The starting design is an antibody Fv directed at dihydrodipicolinate reductase from Paracoccaceae. All structures and binding outcomes described here are computed predictions, not measurements.

Target sequence: MITAIFLSLMATSAAAQETLIKRSDFLSAVATNILEIRLLSLQLKVLDSGEITGKAFGRGVTGSWEWTDGFFCRSMTWGDRELEYNCQQVKKDGASLIFTSDKGTGRSATFYLRPETQ

Starting design: VH: QVQLVQSGAEVKKPGASVKVSCKASGYIDTYAFINWMRQAPGQGLEWMGWIFTASGRQTYADKFQGRVTFTLDTSISTAYMELSRLRSDDTAVYYCARSLFIGFTPSDFDIWGQGTLVTVSS VL: DVVMTQSPLSLPVTLGQPASISCRSSQSWLYRTKGNKLHWYLQKPGQSPQLLIYEVSKRFSGVPDRFSGSGSGTDFTLKISRVEAEDVGVYYCMQDVDFIATFGQGTKLEIK

Co-folded model of the target and the binder:
């Protein structure tokens, strides 16, 4: 007679948001992941080289970034629209990154970290 | 200074369709969402969905899927909402509102149209 | 399915007194991003809604500093430190998850 073992679902994790201050911590979060917003058909790849590539609403994204004084500072072109240089506070919240413009004082964008397939 | 100006009030019978327009008084931002909401008499706000200005891609709230269509005429900076197979409980004020999409951050609904009353009665 | 629940639904307040409105979001395992996409709108009598507070606590341009927002997780609060006659109207919270918006039922603030 085989006894079934019941596994109770444990309480949810209490993962706190973490502000990323070091470039290395930021790269650890993005190096093997695609930044994604599925509803917008938006996928971005942030490369160690300082390049940004991707697509949003079927239009290409290209850009560059640097890590300056604890901020993600980037410029991008999306289709025919230029997105000006802006330095952003980055927080990690589980499987998401939250980018807050104007060094943390502006509006926020949240990206899901989707693992890249090999 | 951008304003959203909506078409005038409409009276419809059940089973008909209504098409409400929402015109930007200046240039419509190419990278913006035009959201549609409604408010039945004495009730709260209800989100119906959006259309993205650069691509014309739409998203509809589940409740309205199959009855509502958003369209865009960029040559005259105008968005449209068409609601079909009208029922008496579709009587409401319909609003358009803009969300800018700056730096992949949504703005909230920062500019609203004045509203369009649609009355559905037999 | 996100449901936003406001409390109270009717809020009579004496002029010059504080007011507090709460907003609670239901939880769903389908929504992984929490908390910071919560906005507050005011609809004054006979007017379209207007933005007051975005991203929980950030005042929109031109909004008086007597308005403040707070909260995290599923629980959020709008406070008015001293209610003025011009504050009359219906207050809505709204949560935006991946560009899908959900409004609360509204709180009607009146001067008693």
């Amino acid at each position: 007679m085989i006894t079934a073992i019941f596994l109770s679902l444990m309480a949810t994790s209490a993962a706190a948001q973490e502000t990323l201050i070091k470039r290395s911590d930021f790269l650890s979060a993005v190096a093997t992941n695609i930044l994604e917003i599925r509803l917008l058909s938006l996928q971005l790849k942030v490369l160690d080289s300082g390049e940004i590539t991707g697509k949003a609403f079927g239009r290409g994204v290209t850009g560059s970034w640097e890590w300056t004084d604890g901020f993600f500072c980037r410029s991008m072109t999306w289709g025919d629209r230029e997105l000006e240089y802006n330095c952003q506070q980055v927080k990690k919240d589980g499987a998401s990154l939250i980018f807050t413009s104007d060094k943390g004082t502006g509006r926020s964008a949240t990206f899901y970290l989707r693992p890249e397939t090999q | 200074q951008v304003q959203l100006v909506q078409s005038g009030a409409e009276v419809k019978k059940p089973g008909a369709s209504v098409k409400v327009s929402c015109k930007a008084s200046g240039y419509i931002d190419t990278y913006a969402f035009i959201n549609w909401m409604r408010q039945a008499p004495g009730q709260g706000l209800e989100w119906m969905g959006w259309i993205f200005t650069a691509s014309g891609r739409q998203t509809y709230a589940d409740k309205f899927q199959g009855r509502v269509t958003f369209t865009l005429d960029t040559s005259i900076s105008t968005a449209y909402m068409e609601l079909s197979r009208l029922r008496s409980d579709d009587t409401a004020v319909y609003y358009c509102a803009r969300s800018l999409f700056i730096g992949f951050t949504p703005s909230d609904f920062d500019i609203w149209g004045q509203g369009t009353l649609v009355t559905v009665s037999s | 399915d996100v449901v936003m629940t406001q409390s109270p639904l009717s809020l009579p307040v004496t002029l010059g007194q504080p007011a507090s409105i709460s907003c609670r979001s239901s939880q769903s395992w389908l929504y992984r991003t929490k908390g910071n996409k919560l906005h507050w709108y005011l609809q004054k009598p006979g007017q379209s809604p207007q933005l007051l507070i975005y991203e929980v606590s950030k005042r929109f341009s031109g909004v008086p500093d007597r308005f403040s927002g707070s909260g995290s997780g599923t629980d959020f609060t709008l406070k008015i430190s001293r209610v003025e006659a011009e504050d009359v109207g219906v207050y809505y919270c709204m949560q935006d998850v991946d560009f899908i918006a959900t409004f609360g039922q509204g709180t009607k603030l009146e001067i008693k």

HC and LC mark the binder's heavy and light chains, numbered sequentially rather than by an antibody scheme. In CDR-H3, HC Phe104 sits in a hydrophobic pocket that includes target Leu44, Met76 and Trp78, while HC Asp108 forms a salt bridge with target Arg107. HC Phe33, Trp50, Phe52 and Phe101, with LC Phe99 and Ile100, cover a nonpolar surface made of target Ile37, Leu39, Leu40, Phe57 and Trp78. HC Asp29 and Tyr31 make polar contacts around target Arg59, Asp80 and Arg81, and LC Lys37 and Glu55 hydrogen-bond to target Ser108.

True or false: with HC p.Pro106Arg, the binder no longer binds as well as the starting design. False; it is predicted to bind about as well. The CDR-H3 proline only grazes target Arg107, and arginine finds no lasting partner. Hydrogen bonds appear from HC Thr105 to the backbone of target Ser108 and from LC Lys58 to that of target Thr105, but bring no net gain. The starting design remains the current lead.

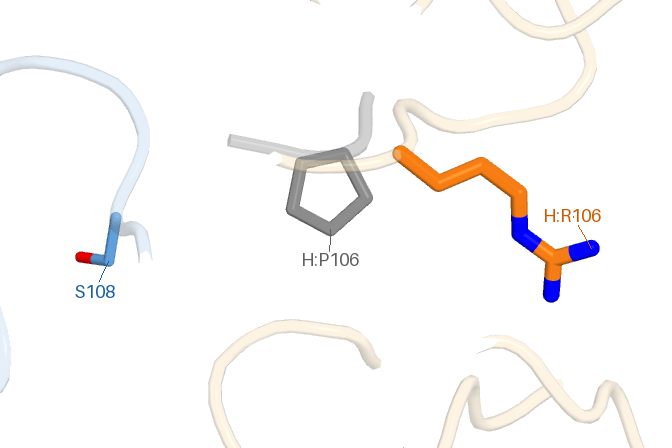
HC p.Pro106Arg is shown near target Ser108, with the old side chain gray, the new one orange and the target blue. Each close-up shows one of several predicted models, with close polar atoms joined by dashes; the description keeps to bonds found in a majority of the models.

Is this binder improved by HC p.Thr105Ile? It appears so in the prediction, and the mutant becomes the current lead. Threonine lies against target Arg107, Ser108 and Ala109, whereas isoleucine touches Arg107 and Ser108. Nearby, HC Phe101 now reaches target Phe57 and HC Phe104 reaches target Ala56, so the larger, nonpolar side chain may help by settling CDR-H3 more snugly.

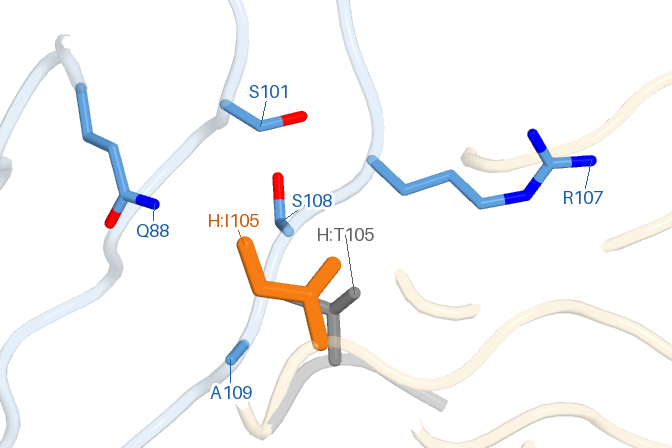
HC p.Thr105Ile is shown with target Arg107, Ser108 and Ala109.

Does binding survive HC p.Arg57Phe intact? No, it is predicted to weaken, and the mutation is dropped. This CDR-H2 arginine rests on target Phe57 and hydrogen-bonds to target Ser41 and the Leu39 backbone. Phenylalanine keeps the packing but cannot donate hydrogen bonds, which probably explains the loss.

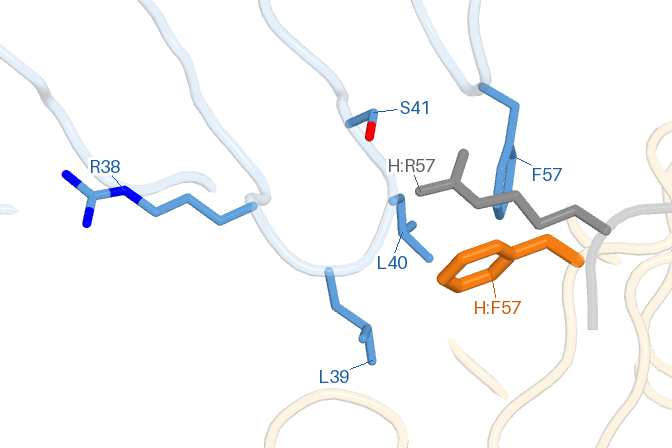
HC p.Arg57Phe is shown with target Leu39, Ser41 and Phe57.

If the HC p.Phe52Tyr + LC p.Phe99Tyr mutant were made, would it lose grip on the target? Yes, its modelled grip loosens greatly, so neither mutation is kept. The rings retain their partners: target Phe57 and Trp78 for HC Tyr52, and target Ile37 and Leu40 for LC Tyr99. Elsewhere, HC Tyr31 loses hydrogen bonds to target Arg59 and the Asp80 backbone. An added hydroxyl may sit poorly on these nonpolar surfaces, but neither tyrosine can be singled out.

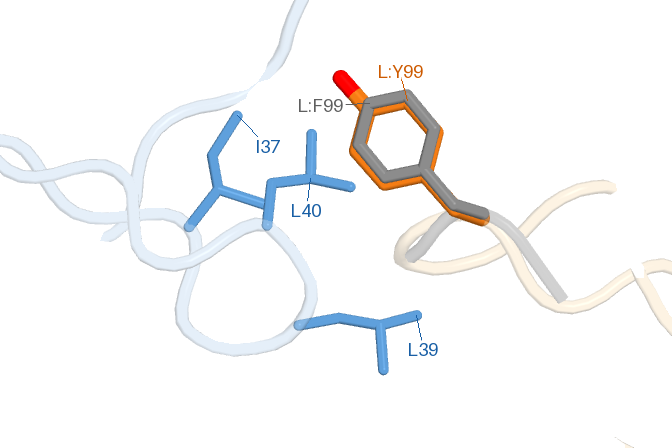
LC p.Phe99Tyr is shown with target Ile37, Leu39 and Leu40.

Is the interaction likely to be reinforced by LC p.Gly35Asn? Yes, it is predicted to be, and this mutant becomes the current lead. The CDR-L1 glycine has no side chain and no lasting contact, while asparagine reaches target Thr110. That added packing is a plausible source of the gain.

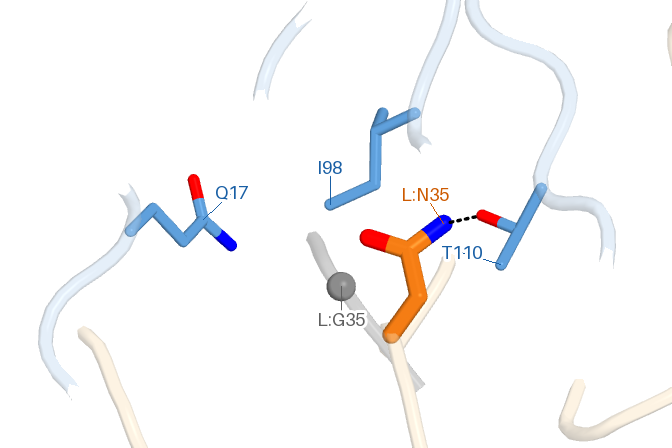
LC p.Gly35Asn is shown with target Gln17, Ile98 and Thr110.

True or false: with HC p.Phe52Val, the binder no longer binds as well as the current lead. True; predicted binding is far weaker, and phenylalanine stays. Its ring spans target Phe57 and Trp78 from CDR-H2, but valine reaches only Phe57. HC Phe33 also parts from target Phe57, and HC Trp50 from target Leu40, suggesting that the ring supports the surrounding aromatic cluster.

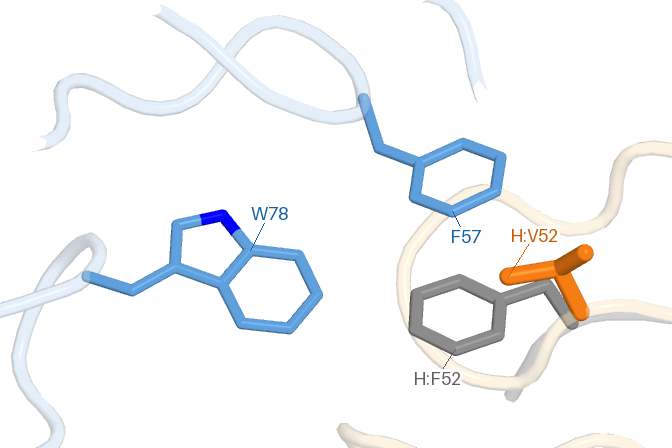
HC p.Phe52Val is shown with target Phe57 and Trp78.

Is this binder improved by HC p.Asp108Tyr + LC p.Lys37Ser? It appears not; computed binding worsens sharply, and the pair is discarded. The aspartate's salt bridge to target Arg107 and the lysine's hydrogen bond to the target Ser108 backbone both vanish, and neither replacement holds a contact. HC Phe104 also slips from target Leu44 and Ala56. Either lost polar link, or both, could be responsible.

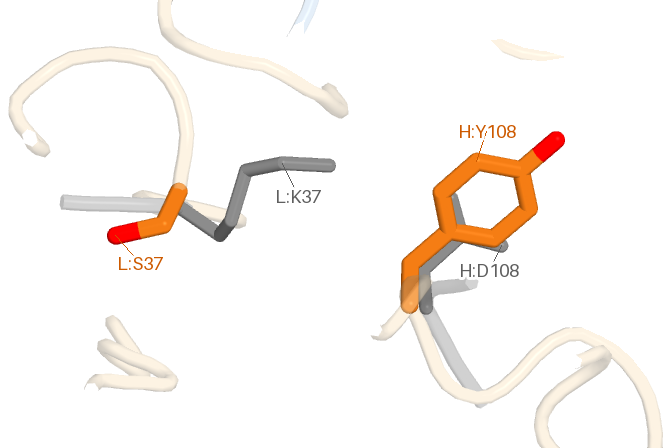
HC p.Asp108Tyr + LC p.Lys37Ser is shown with the old binder laid onto the new pose and no target residue near enough to draw.

Does binding survive LC p.Phe99Ala + LC p.Ile100Leu intact? No, it is predicted to weaken severely, so the current lead stands. In CDR-L3, phenylalanine covers target Ile37 and Leu40, while alanine merely brushes Leu40. Leucine keeps the isoleucine's contact with target Leu39, but the binder shifts on the target. The missing ring seems the likelier cause, although this pair does not isolate it.

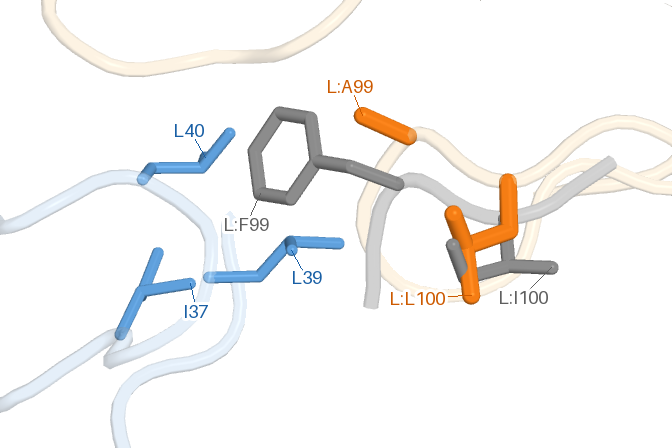
LC p.Phe99Ala + LC p.Ile100Leu is shown with target Ile37, Leu39 and Leu40.

If the HC p.Ser107Pro mutant were made, would it lose grip on the target? Yes, its grip is expected to loosen, and it is set aside. Serine only skims target Arg107, and proline makes no stable contact. LC Lys37 loses its bond to the target Ser108 backbone, and HC Phe104 leaves target Ala56. Proline's restricted backbone may distort CDR-H3 and disturb its neighbors.

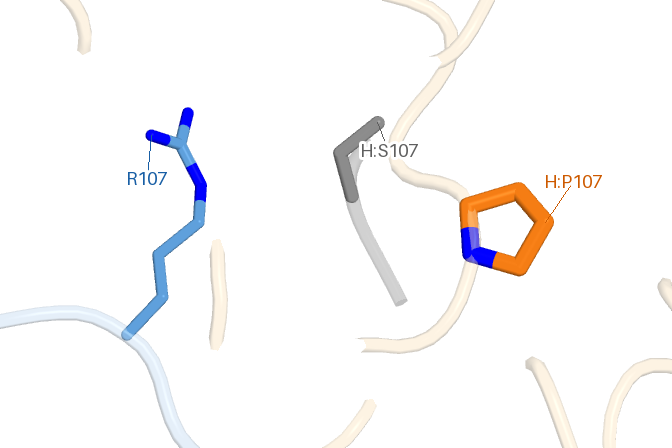
HC p.Ser107Pro is shown with target Arg107.

Is the interaction likely to be reinforced by LC p.Lys34Arg + LC p.Phe60Trp? No, it is predicted to be undermined, and neither mutation is retained. LC Lys34 lies against target Tyr112, whereas arginine hydrogen-bonds to target Ser96 instead. At LC position 60, either ring scarcely meets target Arg107. Trading packing for a hydrogen bond may be unfavorable here, but the bulkier tryptophan could also contribute.

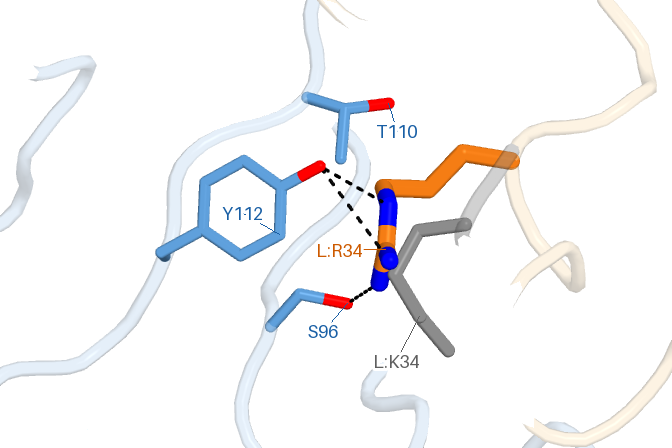
LC p.Lys34Arg is shown with target Ser96, Thr110 and Tyr112, the old binder laid onto the new pose.

True or false: with HC p.Tyr31His + LC p.Phe99Lys, the binder no longer binds as well as the current lead. True; it is predicted to bind far less well and is rejected. The mutant cannot be placed reliably on the target, so its contacts are unknown. In the current lead, HC Tyr31 hydrogen-bonds to target Arg59 and Asp80 and leans on target Trp78 and Arg81, while LC Phe99 covers target Ile37 and Leu40. Histidine may be too short for that network, and lysine would bring charge to a greasy patch.

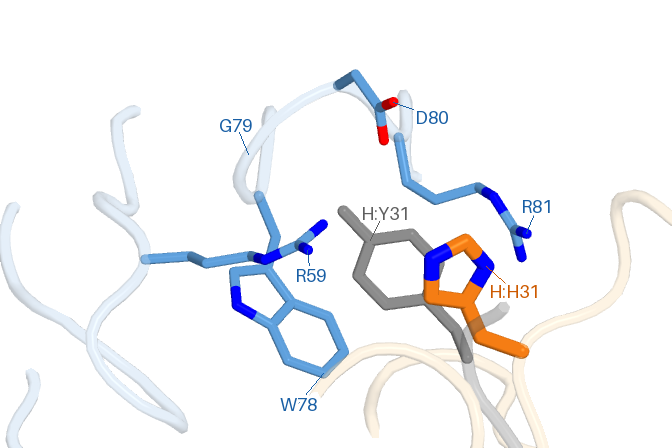
HC p.Tyr31His is shown with target Arg59, Trp78, Asp80 and Arg81, the mutant laid onto the earlier design's pose.

Is the binder, now carrying LC Asn35, improved by HC p.Arg57Phe? It appears not; predicted binding worsens again, and arginine stays. As before, contact with target Phe57 survives while the bonds to target Ser41 and the Leu39 backbone disappear. This time HC Trp50 also loses target Phe57. The repeat supports the inference that packing alone is insufficient here.

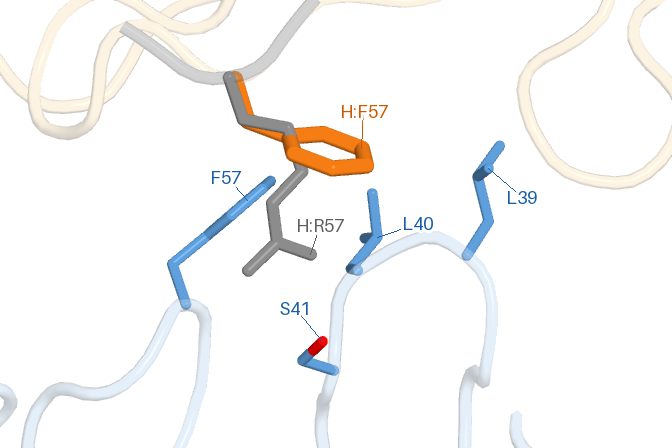
HC p.Arg57Phe is shown with target Leu39, Leu40, Ser41 and Phe57.

Does binding survive LC p.Asp98Asn intact? No, it weakens in the model, and the current lead is unchanged. The CDR-L3 aspartate touches and hydrogen-bonds to target Tyr112, whereas asparagine only grazes target Ile37 and Leu39. LC Asn35 also loses target Thr110. Despite their similar size, the carboxylate is probably a better partner than the amide for the tyrosine hydroxyl.

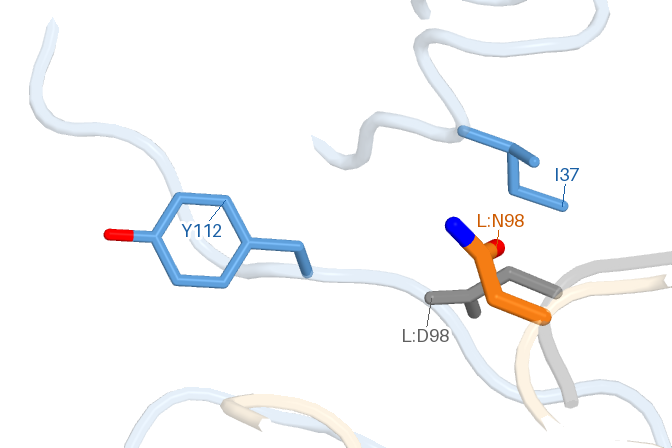
LC p.Asp98Asn is shown with target Ile37 and Tyr112.

If the HC p.Phe104Leu + LC p.Phe60Asp mutant were made, would it lose grip on the target? No, its grip is predicted to tighten, and it becomes the current lead. Leucine keeps target Leu44, Met76 and Trp78 but gives up Leu42, Ala56, Leu83 and Phe111. Meanwhile, the HC Gly103 backbone gains a hydrogen bond to target Arg74 and HC Pro106 meets target Ala109, though LC Asn35 leaves target Thr110. The smaller side chain may let CDR-H3 reseat. LC Asp60, like the ring it replaces, hardly touches target Arg107 but could attract it electrostatically, so the credit cannot be assigned.

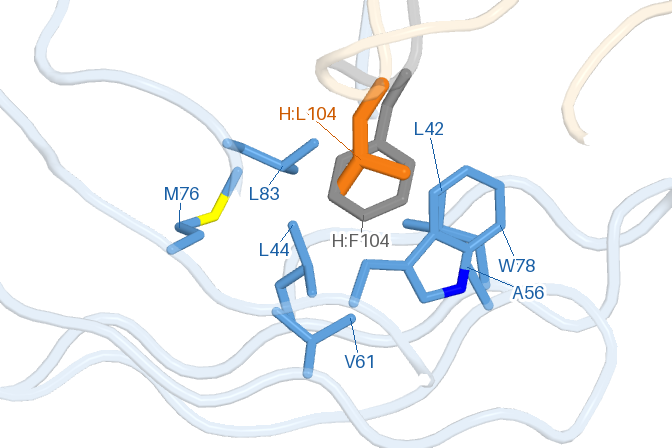
HC p.Phe104Leu is shown among target residues including Leu42, Leu44, Met76 and Trp78.

Is the interaction likely to be reinforced by HC p.Ser107Tyr + HC p.Asp108Glu? Yes, the prediction has it reinforced, and both mutations join the current lead. Tyrosine lies against target Arg107, which serine only brushes, and glutamate preserves the salt bridge to it. Aromatic rings pair well with arginine, so packing added to the retained charge may explain the gain, though neither mutation is tested alone.

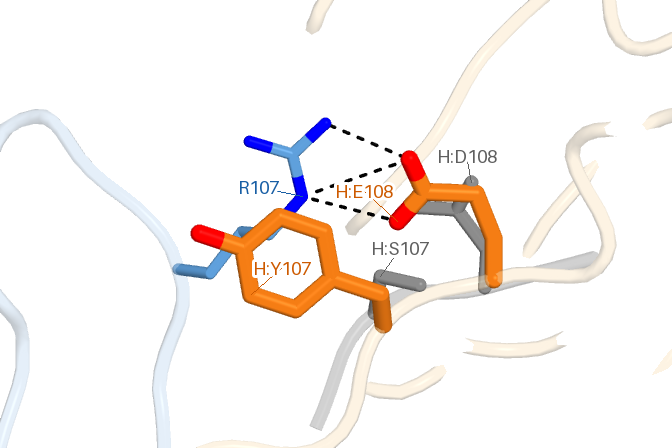
HC p.Ser107Tyr + HC p.Asp108Glu is shown with target Arg107.

True or false: with HC p.Asp29Tyr, the binder no longer binds as well as the current lead. True; it is computed to bind less well, and aspartate stays. This CDR-H1 residue forms a salt bridge with target Arg81, while tyrosine finds no steady partner. The lost charge pairing is the simplest explanation.

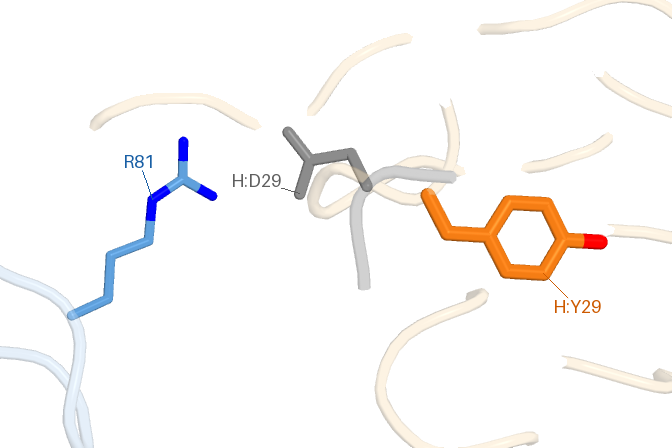
HC p.Asp29Tyr is shown with target Arg81.

Is this binder improved by HC p.Phe52Ile + HC p.Glu108Tyr? It appears not; predicted binding is much worse, and the pair is dropped. Isoleucine, like valine earlier, keeps target Phe57 but misses Trp78. Tyrosine touches target Arg107 but cannot form the salt bridge. HC Trp50 also loses target Leu40 and Phe57, and the HC Ala54 backbone loses its bond to target Arg59. Both mutations plausibly contribute.

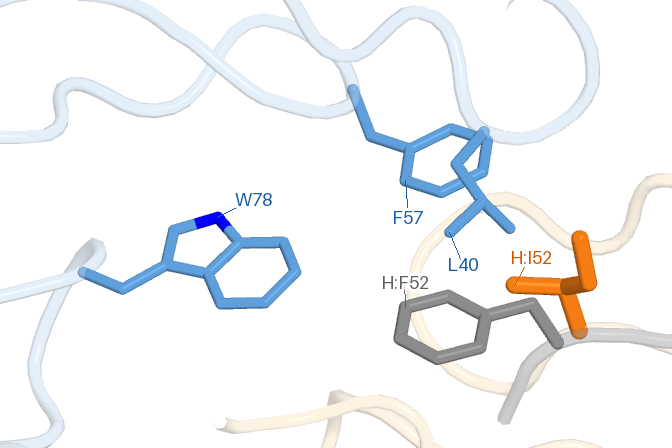
HC p.Phe52Ile is shown with target Leu40, Phe57 and Trp78.

The best design overall carries HC p.Phe104Leu + HC p.Thr105Ile + HC p.Ser107Tyr + HC p.Asp108Glu + LC p.Gly35Asn + LC p.Phe60Asp. It is predicted to bind far better than the starting design, with a confidently modelled interface.

Final design: VH: QVQLVQSGAEVKKPGASVKVSCKASGYIDTYAFINWMRQAPGQGLEWMGWIFTASGRQTYADKFQGRVTFTLDTSISTAYMELSRLRSDDTAVYYCARSLFIGLIPYEFDIWGQGTLVTVSS VL: DVVMTQSPLSLPVTLGQPASISCRSSQSWLYRTKNNKLHWYLQKPGQSPQLLIYEVSKRDSGVPDRFSGSGSGTDFTLKISRVEAEDVGVYYCMQDVDFIATFGQGTKLEIK

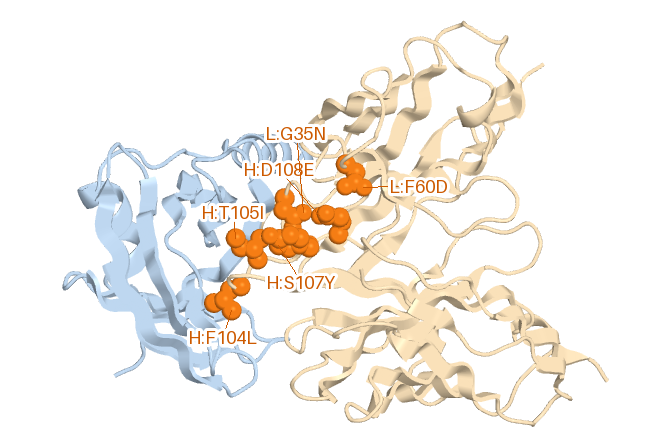
The whole final complex is shown with the target pale blue, the binder pale orange and the side chains that differ from the start as orange spheres.

Against this target, the predictions favor nonpolar rings on the hydrophobic surface: HC Phe52 across target Phe57 and Trp78 and, judging only from paired mutations, LC Phe99 on target Ile37 and Leu40. Around them they favor matched polar partners, namely HC Asp29 for target Arg81, HC Tyr31 for target Arg59 and Asp80, HC Arg57 for target Ser41, LC Lys37 for the target Ser108 backbone and LC Asp98 for target Tyr112. Asparagine is preferred to glycine at LC position 35.

In CDR-H3, they favor surrounding target Arg107 with HC Ile105, HC Tyr107 and an acidic residue at HC position 108. Leucine at HC position 104 suffices for the pocket, at least alongside LC Asp60, so touching more of the target is not always better. The predictions argue against shrinking the rings at HC position 52 and LC position 99 or making them more polar, against proline at HC position 107, and against trading a salt bridge or hydrogen bond for aromatic bulk.